# Mutating an antibody Fv against an actinomycete HTH luxR-type domain-containing protein

Target sequence (residues cited without a prefix): MRPRHHDPLARLTPREREVLESMAQGLTNQAIAAALTVSERAVEKHIGNIFTKLDLPPSDTHHRRVSAVLRLKG

Starting Fv (heavy chain H:, light chain L:, each numbered sequentially): VH: EVQLLESGGGLVQPGGSLRLSCAASGFTFSSSVMSWVRQAPGKGLEWVSAINYDSGSTYYADSVKGRFTISRDNSKNTLYLQMNSLRAEDTAVYYCAKIRVVHPAFDFWGQGTLVTVSS VL: DIQMTQSPSSLSASVGDRVTITCRASQSVSNLLNWYQQKPGKAPKLLIYAASRLQSGVPSRFSGSGSGTDFTLTISSLQPEDFATYYCQQGLDRSKTFGQGTKVEIK

Modelled complex:
Amino acid sequence: MRPRHHDPLARLTPREREVLESMAQGLTNQAIAAALTVSERAVEKHIGNIFTKLDLPPSDTHHRRVSAVLRLKG
Amino acid sequence: EVQLLESGGGLVQPGGSLRLSCAASGFTFSSSVMSWVRQAPGKGLEWVSAINYDSGSTYYADSVKGRFTISRDNSKNTLYLQMNSLRAEDTAVYYCAKIRVVHPAFDFWGQGTLVTVSS
Amino acid sequence: DIQMTQSPSSLSASVGDRVTITCRASQSVSNLLNWYQQKPGKAPKLLIYAASRLQSGVPSRFSGSGSGTDFTLTISSLQPEDFATYYCQQGLDRSKTFGQGTKVEIK
Repeated sequence: MRPRHHDPLARLTPREREVLESMAQGLTNQAIAAALTVSERAVEKHIGNIFTKLDLPPSDTHHRRVSAVLRLKG
Repeated sequence: EVQLLESGGGLVQPGGSLRLSCAASGFTFSSSVMSWVRQAPGKGLEWVSAINYDSGSTYYADSVKGRFTISRDNSKNTLYLQMNSLRAEDTAVYYCAKIRVVHPAFDFWGQGTLVTVSS
Repeated sequence: DIQMTQSPSSLSASVGDRVTITCRASQSVSNLLNWYQQKPGKAPKLLIYAASRLQSGVPSRFSGSGSGTDFTLTISSLQPEDFATYYCQQGLDRSKTFGQGTKVEIK
């Protein structure tokens, strides 16, 4: 099945998609950094970019990390 | 095509020093995570060190911390490993390896340079 | 460190045989498992990454499967150029631990 042309996940770079998939596997930022051989700061930057690209602003009612994972599964 | 070429190996006494170099081509070196992996004669592969592409953050196996220093010169597309206080157990073929951007694995390897630490 | 144990340590096979090599991790590594081929006097070559994805240029007779702690590399029809030592490697933590290797020899 072909992906949708306006799939919001299509805006993610390959590295950002990899980070989001790792989040969905339940890996911590420390574990993601270890797997990718980068600093935790680099992982945090990728996660921030994911939130921006998925239009997930800070929220008092929803955890952005969980929302991002639900977008990947959903 | 990606190419990695190690040099600087040789015979050295315990307590001595060597500097390994790895000349890289065929990819954007300055945006790549680079690593050293070694293999003692007849033994398995052992990760030694890595350096990322941002501010030069470095990571070391416990067996080499404080004795080995990884560095890079992006203007020369060259990776280095300074090895000090060498021990017999450091005897190995040392490989320069590139880490994949997506799904981390050592996707390209040099042919290796032999380091022998012997009295 | 996460320990990786391969089975068997060596095997003998004939051209055309189906060959299966297993790798067990001491704890879950998710799908962060890679397979390498190494011929005598040469550097390792990446075959499989992310447990089951084929590296560019690797023949389709190679396949990988598994997740968590148990992984398998399969060669569907062994060719003369496939006689080598095969290593699994976990990519989850910084130690990037390799298995001890499996030598595939001519029967």

All structures and binding effects described here were computed, not measured.

## 1. H:Y53→W / L:R94→K

H:Y53, in CDR-H2, grazed target H46, while L:R94, in CDR-L3, packed against A34 and hydrogen-bonded to the V38 backbone. The variant was predicted to lose much of its affinity, and the starting Fv remained the working design. No reliable pose emerged. The larger indole may have fitted poorly, or lysine may have failed to replace arginine's branched hydrogen-bonding group.

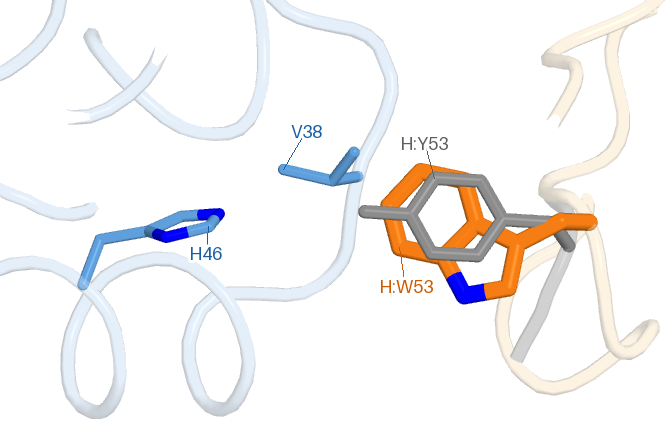
H:Y53→W laid onto the earlier pose near V38 and H46, with the old side chain gray, the new one orange and target residues blue. Throughout, dashed lines are the polar contacts of just the one model drawn; the description keeps to bonds found in a majority of the models.

## 2. H:V102→L / L:R94→G

H:V102, in CDR-H3, rested on P14, and L:R94 engaged A34 and V38. Far weaker binding was computed for the pair, which was discarded. The complex could not be modelled with confidence. Glycine removed the arginine side chain and may have loosened the loop, but this step alone could not separate the mutations.

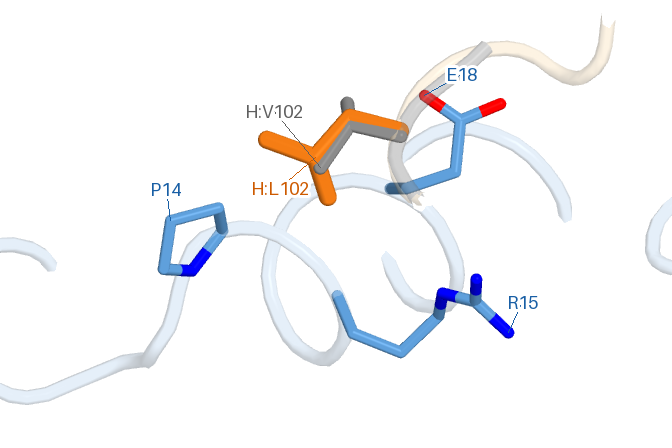
H:V102→L superimposed on the earlier pose beside P14, R15 and E18.

## 3. H:V102→L

The valine resting on P14 was next replaced on its own. Relative to the working design, leucine kept predicted affinity near baseline and was not adopted. It still packed on P14. Elsewhere, L:R53 gained a salt bridge to E21, while H:P104 lost its packing on L36 and L:S30 its hydrogen bond to Q25. This tolerance pointed to L:R94→G as the likely liability in step 2.

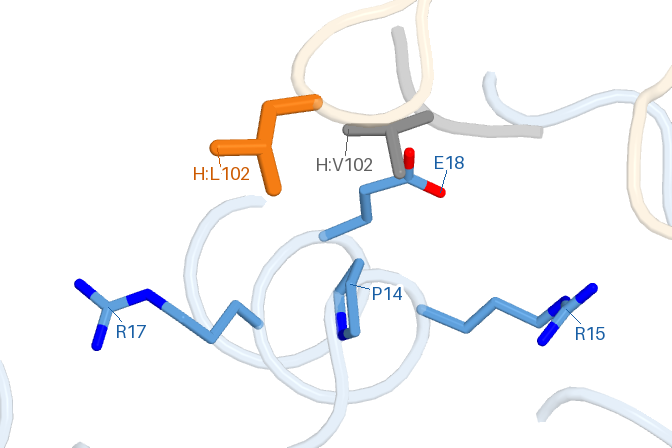
H:V102→L with target P14, R15, R17 and E18.

## 4. H:V33→Y / L:G91→F

H:V33, in CDR-H1, packed against T37, and L:G91, in CDR-L3, just brushed A35. After these mutations, the model showed a large loss in affinity, and the working design stood. The binding mode was uncertain. Both replacements put rings where small residues had been, so crowding at either site was plausible.

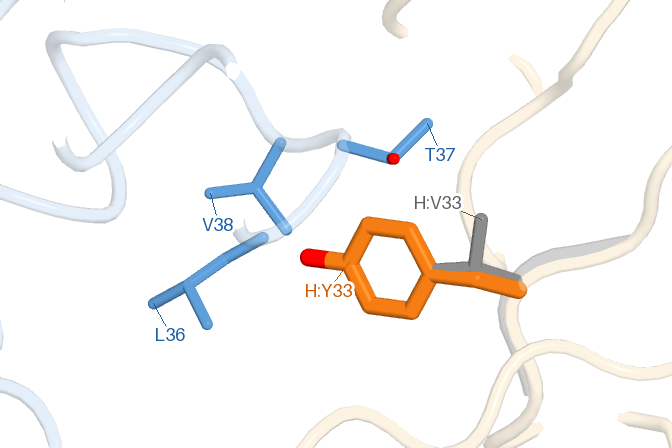
H:V33→Y overlaid on the earlier pose near L36, T37 and V38.

## 5. H:V102→Y / L:K96→Q

H:V102 contacted P14, while L:K96, in CDR-L3, donated hydrogen bonds to the backbone of A34 and A35. The variant lost heavily in predicted affinity and was set aside. It had no dependable pose. Lysine's charge suits the exposed carbonyls at the end of a helix, and neutral glutamine may have served them less well. Alternatively, tyrosine may have overfilled a site that accepted leucine.

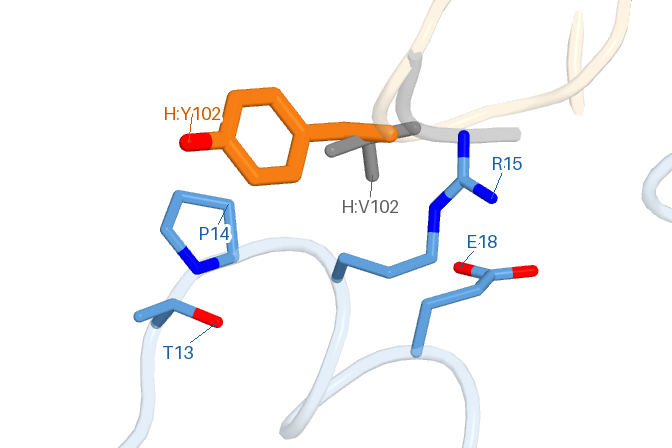
H:V102→Y placed on the earlier pose beside T13, P14, R15 and E18.

## 6. H:V101→F / H:H103→K

Within CDR-H3, H:V101 scarcely reached R15, and H:H103 packed on and hydrogen-bonded to E18. Much tighter binding was computed for this pair, which became the working design.

H:F101 packed against R15, E18, V19 and L36. H:K103 packed on E18, made a backbone hydrogen bond to it, and formed salt bridges with E18 and E21, while H:P104 lost its packing on A35. The ring appeared to fill a hollow lined by nonpolar side chains and the stems of charged ones, and lysine complemented the acidic helix face. Their separate contributions were unresolved.

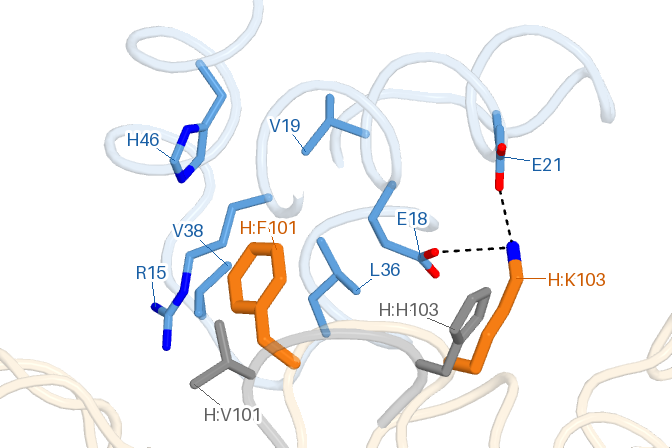
H:V101→F / H:H103→K among target R15, E18, V19, E21 and L36.

## 7. L:G91→L / L:L92→F

In CDR-L3, L:G91 lay at the edge of A35, while L:L92 packed on L27 and shared a backbone-to-backbone hydrogen bond with A35. Against the working design, the mutations raised predicted affinity, and both were carried forward.

The new residues made only glancing contacts, L:L91 with A34 and A35, and L:F92 with L27, A31, A34 and A35, which did not explain the gain. However, L:K96 now packed on and hydrogen-bonded to T37, and H:V102 reached R15, suggesting that the Fv had settled slightly differently.

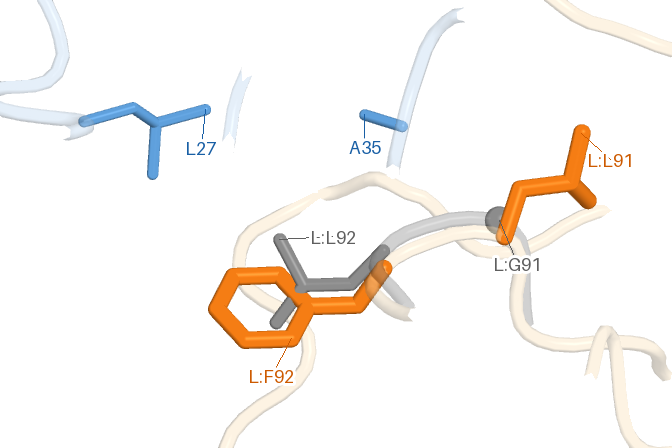
L:G91→L / L:L92→F beside target L27 and A35.

## 8. L:F92→Y / L:K96→R

L:F92 skimmed L27 and the neighbouring alanines. L:K96 hydrogen-bonded to T37 and the backbone of A34 and A35, and also packed on T37. After the exchange, modelled affinity fell far below that of the working design, which was retained. The pose was unreliable. Arginine preserved the charge but perhaps not the fit, or tyrosine's hydroxyl may have been unwelcome on a nonpolar patch.

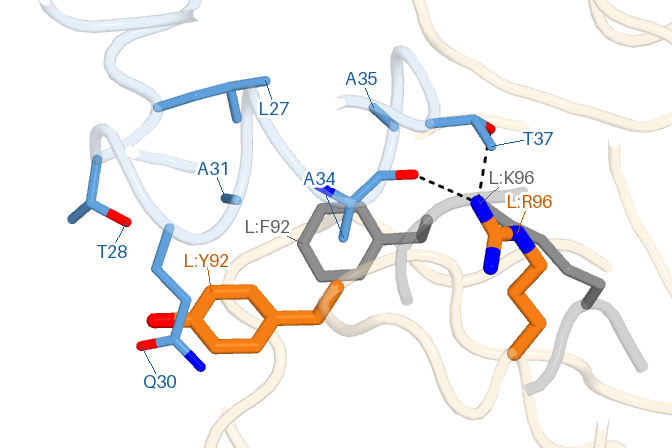
L:F92→Y / L:K96→R with target L27, A31, A34, A35 and T37.

## 9. H:D54→S / H:I99→W

H:D54, in CDR-H2, hydrogen-bonded to S39 and packed on A42, while H:I99, in CDR-H3, leaned on T37. The variant was predicted to lose affinity sharply and was dropped. No convincing complex was obtained. Serine may have been too short to reach S39, or tryptophan too large to sit beside T37.

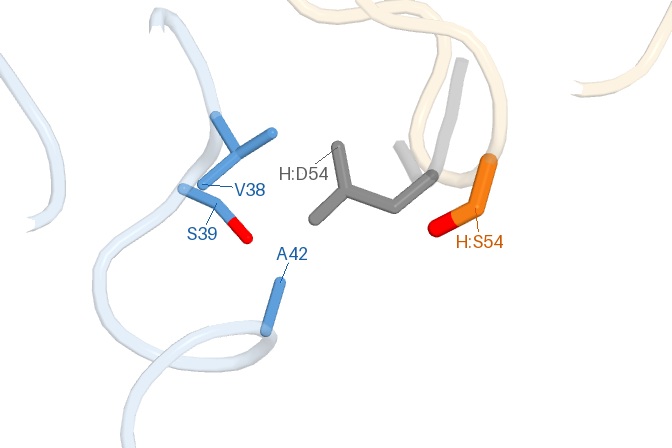
H:D54→S mapped onto the earlier pose near V38, S39 and A42.

## 10. H:F101→L

H:F101 lay against R15, E18, V19 and L36. Far weaker binding was computed for leucine, so phenylalanine stayed. The variant could not be placed confidently on the target. Because this mutation came alone, it suggested that hydrophobicity was insufficient and that the ring's breadth mattered.

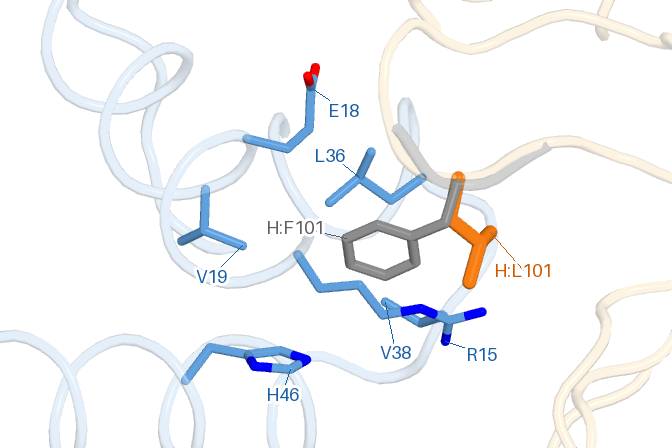
H:F101→L laid onto the earlier pose among R15, E18, V19 and L36.

## 11. H:F101→I

The same ring, spanning R15, E18, V19 and L36, was exchanged for a β-branched side chain. Compared with the working design, isoleucine greatly lowered predicted affinity and was rejected. Again the pose was uncertain. Valine, leucine and isoleucine all seemed to underfill this site, although that did not explain why the starting Fv had adopted a pose with valine.

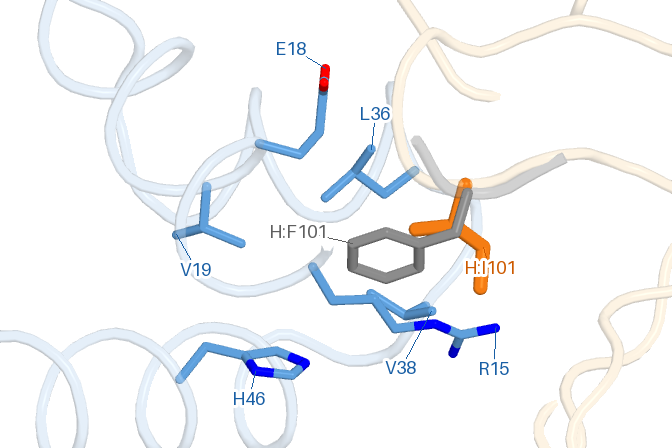
H:F101→I overlaid on the earlier pose among R15, E18, V19 and L36.

## 12. H:K103→N

H:K103 formed salt bridges with E18 and E21 and a backbone hydrogen bond to E18. With asparagine, predicted affinity was roughly level with the working design, and lysine was kept. The backbone bond survived, but the salt bridges disappeared. They evidently added little, perhaps because water competes for exposed charges, which made H:F101 the likelier source of the gain in step 6.

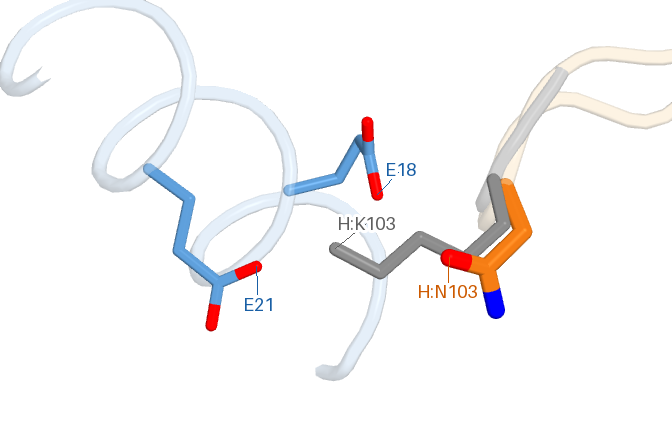
H:K103→N beside target E18 and E21.

## 13. H:V33→W / L:R94→K

H:V33 sat against T37, and L:R94 held A34 and the V38 backbone. The variant suffered a large predicted loss of affinity and was not kept. Its placement was unresolved. Both mutations echoed earlier losses, one involving a ring at H:33 and the other lysine at L:94, so either could have been responsible.

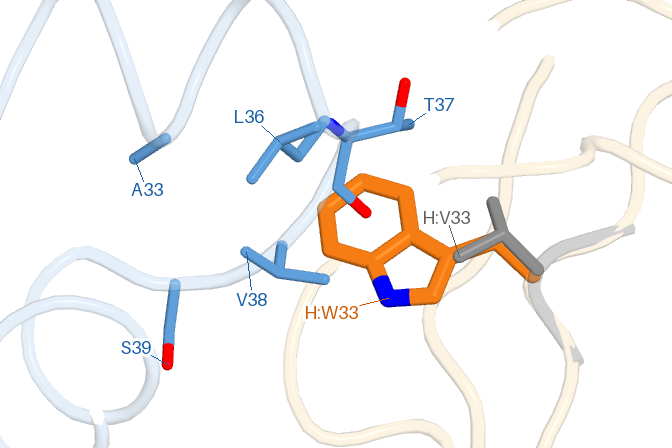
H:V33→W superimposed on the earlier pose near L36, T37, V38 and S39.

## 14. H:V33→L / H:D54→I

H:V33 packed on T37, while H:D54 contacted S39 and A42. Much weaker binding was computed, leaving the working design unchanged. The model gave no trustworthy pose. Isoleucine's side chain could not hydrogen-bond to S39, and even leucine's modest extra bulk may have crowded T37.

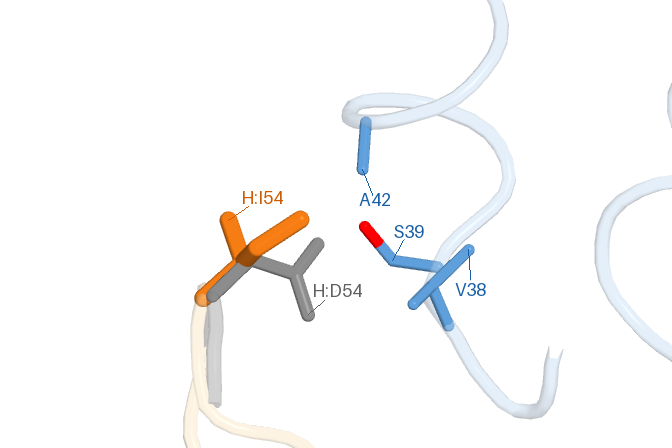
H:D54→I placed on the earlier pose near V38, S39 and A42.

## 15. H:V33→S

The valine packing against T37 was replaced by a small polar residue. Relative to the working design, serine raised predicted affinity, and it was adopted.

H:S33 kept the packing and added a hydrogen bond to the T37 backbone. H:D54 gained packing on S39 and H:F101 on V38, whereas H:Y53 stopped packing on R15 and L:K96 lost its bond to A35. Serine probably let the target loop approach more closely while satisfying an exposed backbone group, consistent with the losses in every variant that enlarged this residue.

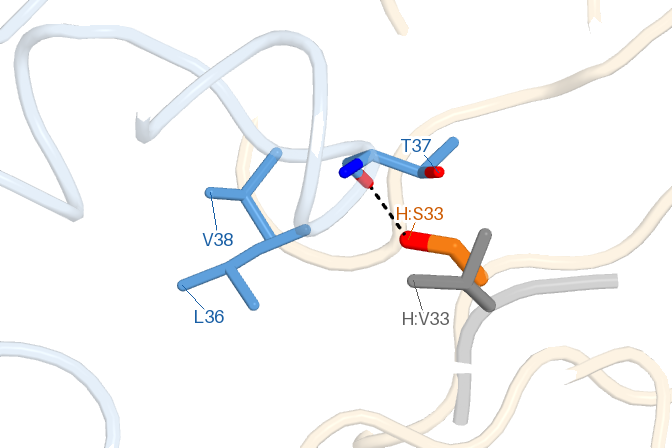
H:V33→S with target L36, T37 and V38.

## 16. L:S30→R / L:R94→S

L:S30, in CDR-L1, now barely met Q25, while L:R94 still packed on A34 and bonded to the V38 backbone. After these mutations, the model showed lower affinity than the working design, and neither was retained. L:R30 hydrogen-bonded to the Q25 backbone and packed on L27, but L:S94 only grazed A34 and lost V38. The new peripheral contacts apparently could not compensate for those of L:R94.

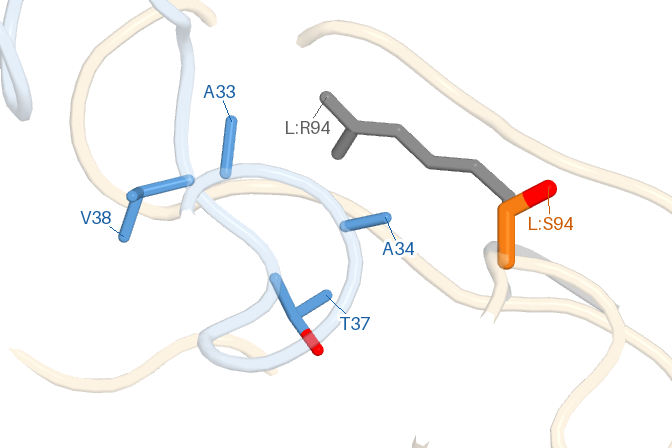
L:R94→S beside target A33, A34, T37 and V38.

## 17. H:Y53→F / H:I99→R

H:Y53 by now hydrogen-bonded to R15 and packed on V38, and H:I99 packed on T37. The variant was expected to lose much of its affinity and was discarded. No pose was well supported. Phenylalanine lacked the hydroxyl that probably engaged R15, while arginine brought length and charge to a packing site; either might have accounted for the loss.

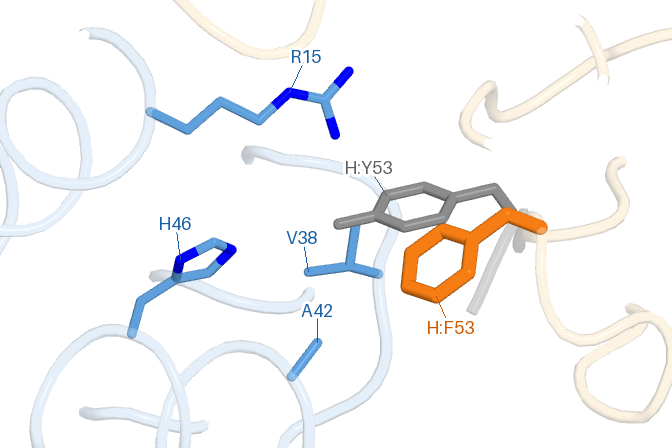
H:Y53→F mapped onto the earlier pose near R15, V38, A42 and H46.

## 18. H:D54→L / H:F101→Y

H:D54 packed on V38, S39 and A42 and hydrogen-bonded to both the side chain and backbone of S39. H:F101 contacted R15, E18, V19, L36 and V38. Far weaker binding was computed for the pair, and the working design stood. The complex was poorly defined. Leucine gave up aspartate's hydrogen-bonding group, and tyrosine may have buried a hydroxyl without a partner.

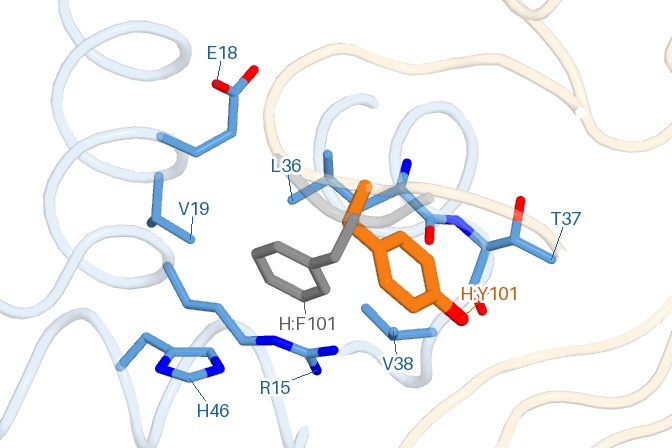
H:F101→Y laid onto the earlier pose among R15, E18, V19, L36 and V38.

## The resulting design and the target's preferences

The best design, reached in step 15, carried H:V33→S / H:V101→F / H:H103→K / L:G91→L / L:L92→F. Its interface was modelled with confidence, and its predicted binding was far stronger than that of the starting Fv.

Final sequence: VH: EVQLLESGGGLVQPGGSLRLSCAASGFTFSSSSMSWVRQAPGKGLEWVSAINYDSGSTYYADSVKGRFTISRDNSKNTLYLQMNSLRAEDTAVYYCAKIRFVKPAFDFWGQGTLVTVSS VL: DIQMTQSPSSLSASVGDRVTITCRASQSVSNLLNWYQQKPGKAPKLLIYAASRLQSGVPSRFSGSGSGTDFTLTISSLQPEDFATYYCQQLFDRSKTFGQGTKVEIK

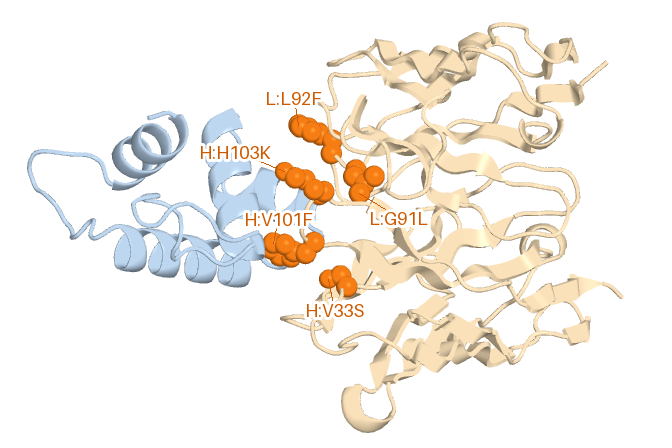
The whole final complex, with the target pale blue, the binder pale orange and side chains that differ from the start as orange spheres.

The predictions favored a binder that filled the hollow formed by R15, E18, V19, L36 and V38 and hydrogen-bonded along the stretch from A34 to S39. Single mutations gave the clearest evidence: phenylalanine was preferred to leucine or isoleucine at H:101, and a small hydroxyl-bearing residue to valine at H:33, beside T37.

Paired mutations supported, less directly, keeping aspartate at H:54 for S39, arginine at L:94 for A34 and V38, lysine at L:96 for A34 and T37, tyrosine at H:53 for R15, and isoleucine at H:99 for T37. Leucine at L:91 and phenylalanine at L:92 were favored together. There was latitude at H:102, where valine or leucine covered P14, and at H:103, where a positive charge appeared dispensable.

The predictions argued against adding bulk around T37, replacing the H:101 ring with an aliphatic side chain, and altering the polar residues that gripped the target backbone, even by exchanging lysine and arginine.